# Designing a minibinder for UPF0235 protein SYO3AOP1_0257

The target is UPF0235 protein SYO3AOP1_0257, with this sequence: MSKRSIVKSISSSKTLANVLQKVADKKNEIILQIYAKPGAKRNKVTDISVEFIGIQLAAQPRDGKANDELLSYLSELFNIKKSGICMIRGDTSRIKTIKVSTDKSEDDIRSLLESEINS

The starting binder is: SREARRLMRELERTLARLARNIERLDTPELRELLRLARRVMRALRRRQREVEPDPEAGEEEAERRRVAGENIQRSIENVTRLVEAIERALAQ

Here is the predicted structure of the unmutated complex.
Amino acid sequence: MSKRSIVKSISSSKTLANVLQKVADKKNEIILQIYAKPGAKRNKVTDISVEFIGIQLAAQPRDGKANDELLSYLSELFNIKKSGICMIRGDTSRIKTIKVSTDKSEDDIRSLLESEINS
Amino acid sequence: SREARRLMRELERTLARLARNIERLDTPELRELLRLARRVMRALRRRQREVEPDPEAGEEEAERRRVAGENIQRSIENVTRLVEAIERALAQ
């Protein structure tokens, strides 16, 4: 086995930071690890780190409004039906786990998030 | 986390560049990649220590630290596999 074959195999590992990851046993599902920041003037992806995707929200943290705003924001950003975006953890917490059902690749979703940091 | 993020992106860019020219990848390039991956590993482990459980932390901060730690650990595992593959390639 050549050194190049070994390195070629490892070069396919594009998700070295795992705040966005594909679900191995399910087609078209991506998990996002989000830290939500309610009470902002507008919705924005603030950063992507090894720990969280930071998202500020133009909604107050009370009565589920920030959760609804987050799901609507992601639906618009990814151009995915809201029914394809599900909060699976963090209903009452700023730390949220979101499942996205989409044909878009991990790279496409990452690019959409990154372009929002710069907008 | 900012240092770890920056180094991780540098590693990903470097890996993507080298993969486009995989037929020409040589020992100096593998050693450069290994040095970068080890810097990334040190930054990830430093951040992991910074988010270890704090018995004085409130409930939400404790949850933040737990989730951050899990996410960092997965990145450490991915970079570890990369380091091991590079080391195996250099040993041949």

All structures here are computed, and every statement about binding is a prediction drawn from them rather than a measurement.

1. What happens when the starting binder, our first parent, receives p.Leu44Lys in helix 2 and p.Glu60Lys in helix 3? Predicted binding is far weaker, and the model cannot place the variant reliably. Leu44 rested against target Val50, while Glu60 hydrogen-bonded to the backbone of target Arg94. Positive charge plausibly suits neither a greasy contact nor an arginine neighbour, but this trial cannot separate the two effects.

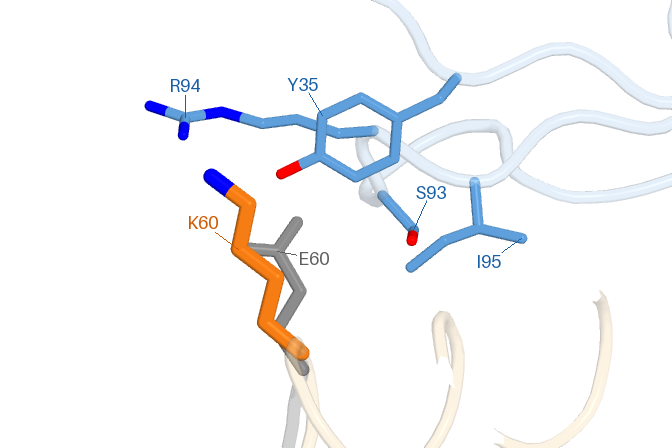
The p.Glu60Lys variant is laid onto the parent's pose near target Arg94 and Ile95, with the old side chain gray, the new one orange and target residues blue. Only one of the repeated predictions is pictured each time, with dashes for its possible hydrogen bonds; the text counts only contacts that most of the models share.

2. How does p.Asn71Asp, in helix 3, fare? It comes out far behind in the prediction, with no dependable binding arrangement. Asn71 touched target Gln33 and Glu51 and hydrogen-bonded to the Glu51 backbone. Aspartate has nearly the same shape, but it lacks the amide's hydrogen-bond donor and brings negative charge beside a glutamate, which probably explains the loss.

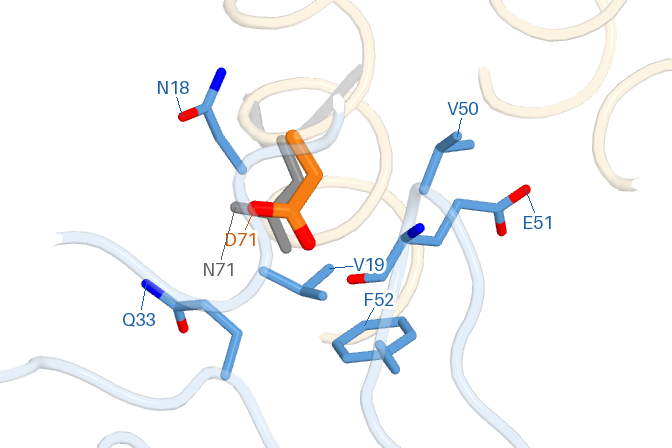
The p.Asn71Asp variant is overlaid on the parent's pose near target Asn18, Gln33 and Glu51.

3. What does p.Arg64Ile do in the same helix? Predicted binding is improved, and this variant becomes the parent. Like the arginine, Ile64 lies against target Tyr35, Phe52 and Ile95. The partners are unchanged, so the likely benefit is that a compact hydrocarbon suits this aromatic and aliphatic patch better than a long, charged side chain.

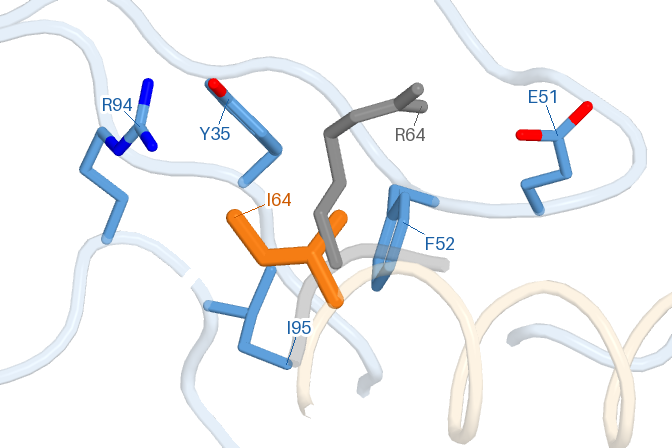
The p.Arg64Ile replacement is shown with target Tyr35, Phe52 and Ile95.

4. Suppose p.Leu25Glu, in a loop, accompanies p.Ala89Val, in helix 3: what follows? The pair underperforms in silico and is dropped. Val89 makes firmer contact with target Ile6 than alanine did. However, Leu25 leaned on target Lys3 and bonded to it through its own backbone, whereas Glu25 only grazes it. That loss may outweigh the gain, though either replacement could be responsible.

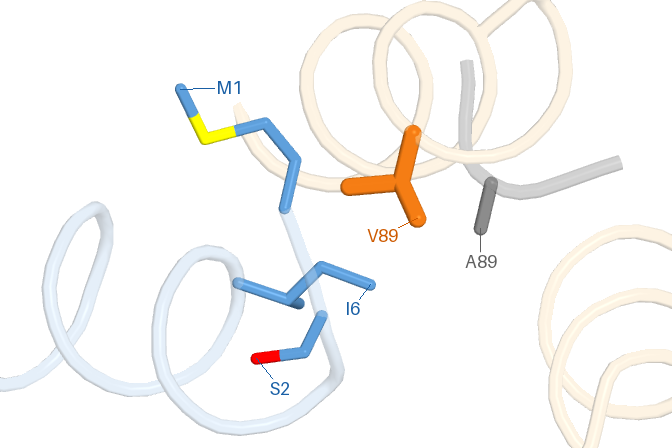
The p.Ala89Val replacement appears beside target Met1, Ser2 and Ile6.

5. What is the effect of p.Leu82Asn in helix 3? The variant is much less likely to bind, by the model, and its placement is uncertain. Leu82 met Ile10 on the target's N-terminal helix. A polar amide presumably makes a poor substitute in this hydrophobic contact.

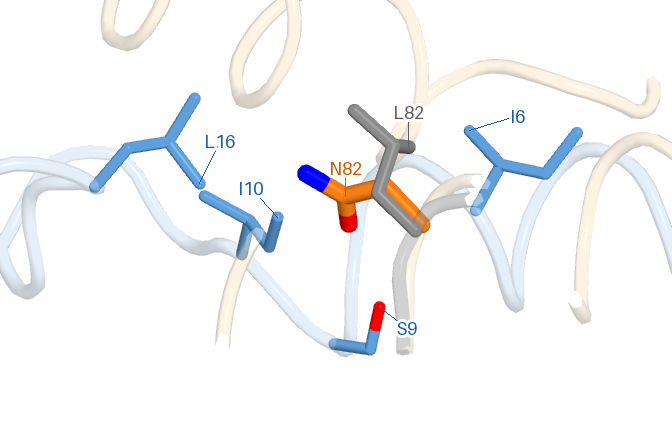
The p.Leu82Asn variant is laid onto the parent's pose near target Ile6, Ile10 and Leu16.

6. How do p.Leu15Met in helix 1 and p.Arg74Tyr in helix 3 perform together? They come out ahead in the prediction, and both are carried forward. Leu15 touched target Ile10, and Met15 also reaches Ser13 and Leu16. Arg74 touched target Asn18, whereas Tyr74 covers Leu16, Ala17 and Asn18 and hydrogen-bonds to Gln21. Binder Asn71 also gains a hydrogen bond to Asn18. Broader coverage of this target loop probably helps, though neither replacement can be credited alone.

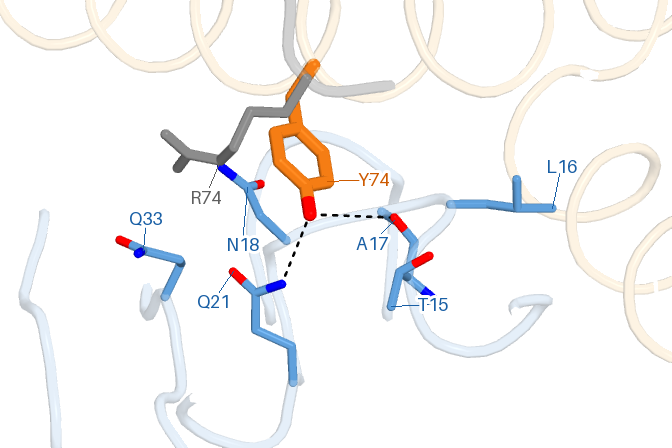
The p.Arg74Tyr replacement is shown with target Leu16, Ala17, Asn18 and Gln21.

7. What about p.Val67Leu with p.Ile72Leu, both in helix 3? Predicted binding is sharply reduced, so the parent stays. Leu67 keeps valine's contacts with target Phe52 and Ile95, and Leu72 adds target Val50 to the existing Glu51 contact. These contacts do not explain the drop, although leucine's different branching might fit poorly at either site.

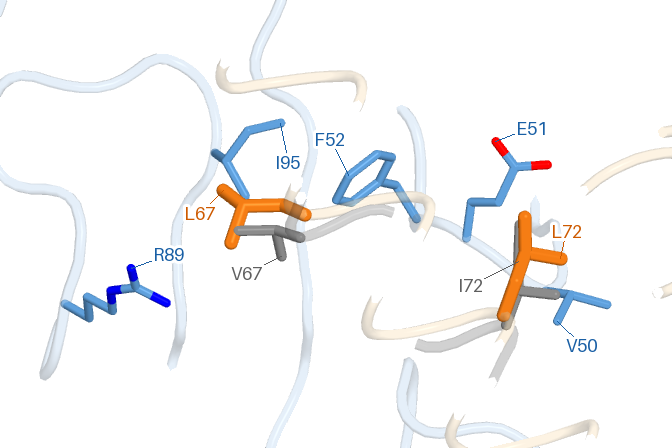
The p.Val67Leu and p.Ile72Leu replacements are shown with target Val50, Glu51, Phe52 and Ile95.

8. Does p.Leu36Phe, in helix 2, change anything? Predicted binding is weaker, and the replacement is discarded. Neither side chain touches the target consistently, so contacts offer no explanation. The larger ring could disturb the binder's own packing.

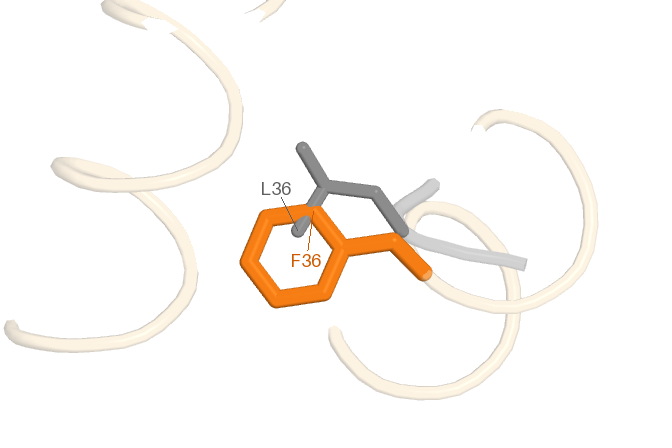
The p.Leu36Phe replacement is shown with no target residue close enough to draw.

9. Where do p.Leu44Val in helix 2 and p.Ser75Thr in helix 3 leave the design? Predicted binding is essentially unchanged, and the parent is retained. The shorter Val44 hardly reaches target Val50, which leucine contacted. Thr75 keeps serine's hydrogen bond to the backbone of target Leu16 and, with its extra methyl group, now touches Val50. A loss and a gain may be cancelling.

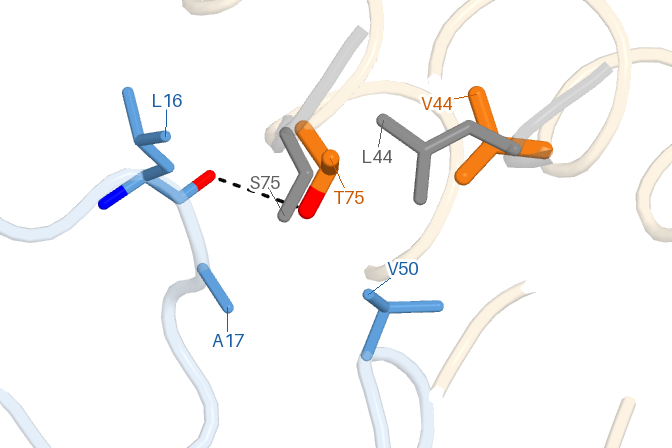
The p.Ser75Thr and p.Leu44Val replacements appear with target Leu16, Ala17 and Val50.

10. What comes of combining p.Ile22Leu, in a loop, with p.Asn71Ala? The variant falls far behind in the prediction and has no trustworthy placement. Ile22 sat against target Val7, and Asn71 hydrogen-bonded to target Asn18 and the Glu51 backbone. Alanine's side chain cannot make such bonds, which makes it a reasonable suspect, but the leucine may contribute too.

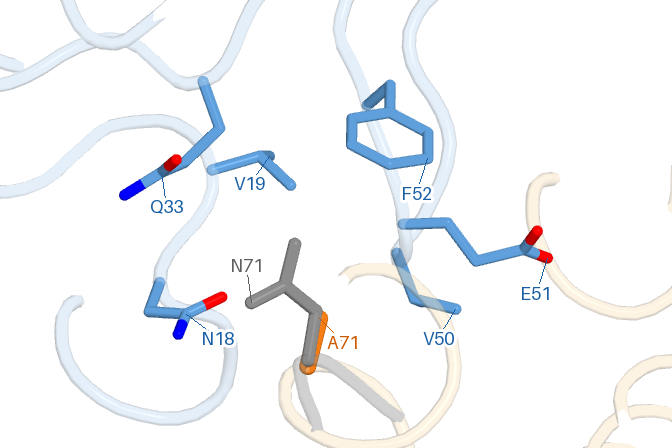
The p.Asn71Ala variant is overlaid on the parent's pose near target Asn18, Gln33 and Glu51.

11. And if p.Ser75Thr is paired with the loop replacement p.Leu25Ile? This variant outperforms the parent in silico and takes its place. Thr75 preserves the bond to the target Leu16 backbone while adding contacts with Leu16 and Val50. Position 25 trades its contact with target Ile6 for a faint one with Ile10. Elsewhere, binder Ile22 gains target Ile10 and binder Arg88 hydrogen-bonds to target Ser5. Threonine's combination of hydroxyl and methyl seems useful with Leu44 intact, but its share is not isolated.

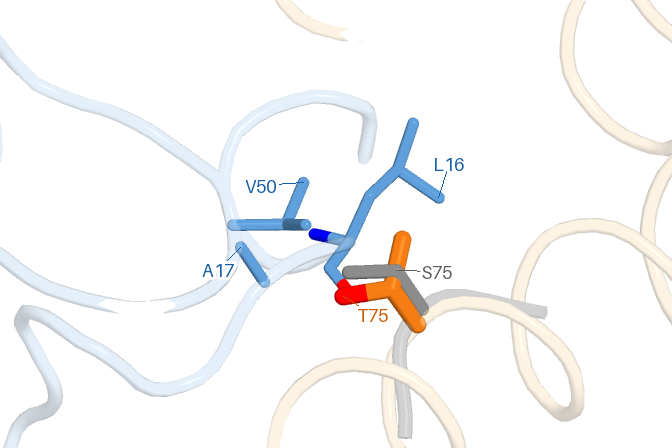
The p.Ser75Thr replacement is shown beside target Leu16, Ala17 and Val50.

12. How does the design respond to p.Ile72Tyr? Predicted binding is reduced, and the parent stands. Ile72 touched target Glu51; tyrosine also hydrogen-bonds to it and reaches Val50. Yet binder Arg47 and Asn71 both lose their packing against Glu51. The bulky ring may gain its contacts at its neighbours' expense.

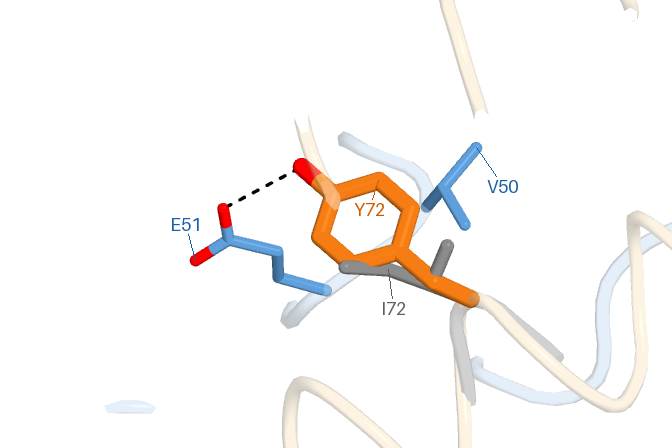
The p.Ile72Tyr replacement appears with target Val50 and Glu51.

13. What does p.Asn71Asp do in this parent, alongside p.Ile22Ser? The variant is far less likely to bind, by the model, which finds no convincing arrangement. Serine gives up the hydrophobic bulk that Ile22 set against target Val7 and Ile10. Aspartate again puts negative charge by target Glu51. Since that replacement was damaging alone in trial 2, this result says little about serine itself.

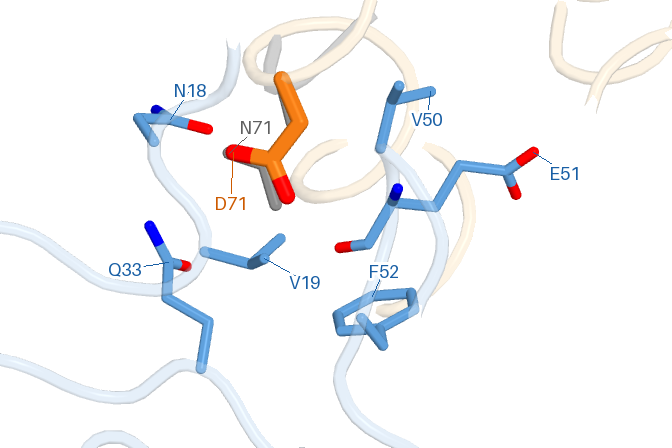
The p.Asn71Asp variant is laid onto the parent's pose beside target Asn18, Val50 and Glu51.

14. What happens with p.Leu44Ala and p.Ile72Val together? Predicted binding is much weaker, and the complex cannot be modelled with confidence. Leu44 and Ile72 contacted the adjacent target residues Val50 and Glu51, respectively. Shortening both probably leaves that loop poorly supported, though their separate costs are unknown.

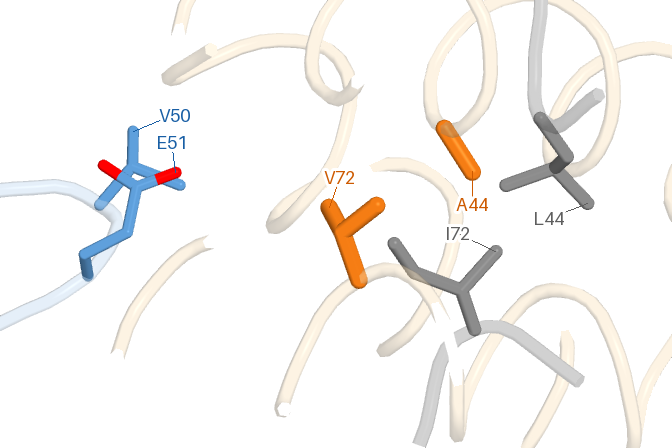
The p.Ile72Val and p.Leu44Ala replacements are shown with target Val50 and Glu51.

15. How do p.Ala68Tyr and p.Thr75Val, both in helix 3, compare with the parent? They underperform badly in silico. Val75 still touches target Leu16 and Val50 and adds Ala17, but without a hydroxyl it loses the bond to the Leu16 backbone. Tyr68 meets target Glu51 and Phe52, as alanine did, while binder Ile64 loses Phe52. The missing bond, crowding by the ring, or both could be the cause.

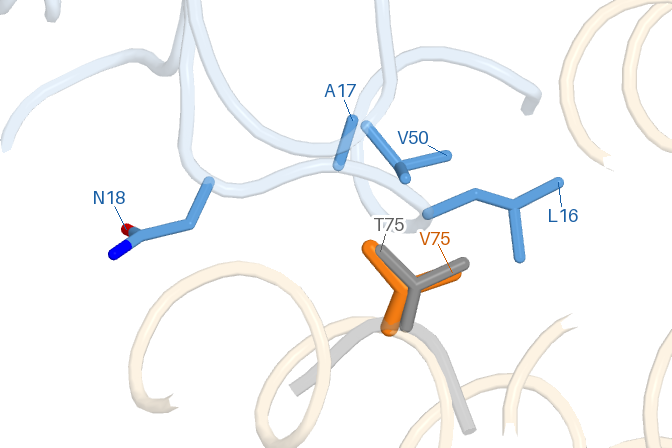
The p.Thr75Val replacement appears with target Leu16, Ala17, Asn18 and Val50.

16. What is the result of p.Ile72Thr? It lands far behind the parent in the prediction. Where isoleucine rested against target Glu51, the smaller, more polar threonine only brushes Val50 and Glu51. The binder's Ile22 also loses target Ile10, and its Arg88 loses the bond to target Ser5. Together with the tyrosine result, this suggests that position 72 needs a hydrophobic side chain of closely matched size.

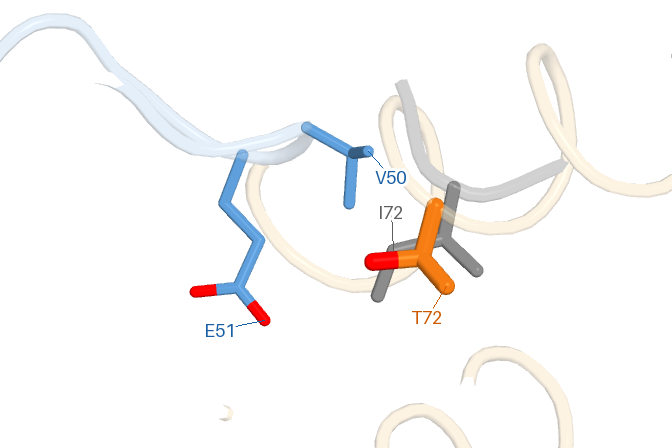
The p.Ile72Thr replacement is shown beside target Val50 and Glu51.

17. What does p.Arg47His do in helix 2? Predicted binding is weaker, and the parent is kept. Arg47 formed a salt bridge with target Glu51. Histidine still touches and hydrogen-bonds to that residue, but it is shorter and mostly uncharged at neutral pH, so the lost charge pairing is the likely cost.

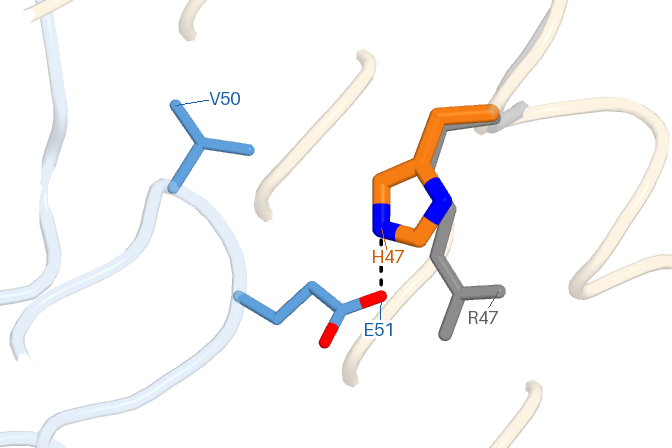
The p.Arg47His replacement is shown with target Val50 and Glu51.

The best design is the one from trial 11, carrying p.Leu15Met, p.Leu25Ile, p.Arg64Ile, p.Arg74Tyr and p.Ser75Thr. Its interface is modelled with confidence, and its predicted binding is far stronger than the starting binder's.

Its sequence is: SREARRLMRELERTMARLARNIERIDTPELRELLRLARRVMRALRRRQREVEPDPEAGEEEAEIRRVAGENIQYTIENVTRLVEAIERALAQ

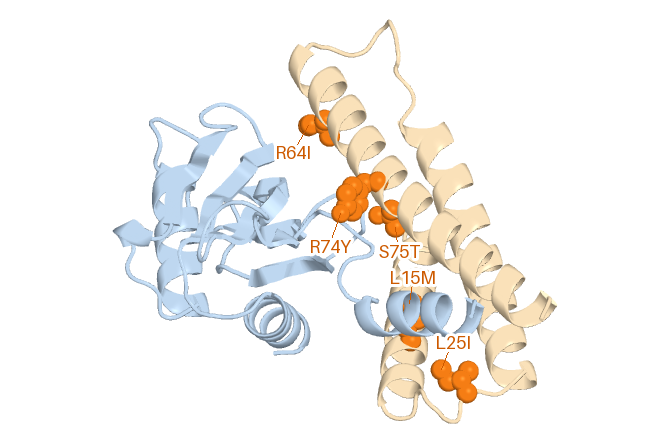
The whole final complex is shown with the target pale blue, the binder pale orange and side chains that differ from the start as orange spheres.

What does this target want from a binder? The predictions favor an interface carried mainly by helix 3, with compact hydrophobic side chains, Ile64 and Val67, on the target patch formed by Tyr35, Phe52 and Ile95. Around target Val50 and Glu51, they favor the binder's closely fitting Ile72, positively charged Arg47 and neutral, hydrogen-bonding Asn71. Toward the target's N-terminal helix, they favor hydrophobic Leu82.

Support is less direct for residues changed only in pairs. The best design uses Tyr74, the hydroxyl-bearing Thr75 and flexible Met15 along the target loop around Leu16. It also keeps Leu44 against target Val50, Ile22 against target Val7 and Ile10, a small Ala68 by target Phe52, and an acidic Glu60 by target Arg94.

The predictions argue against negative charge at binder position 71, a polar amide at 82, a smaller polar or bulky aromatic residue at 72, loss of the charge at 47, and an aromatic ring at 36. Extra contacts alone are a poor guide here, since several variants gain them and are still predicted to bind more weakly.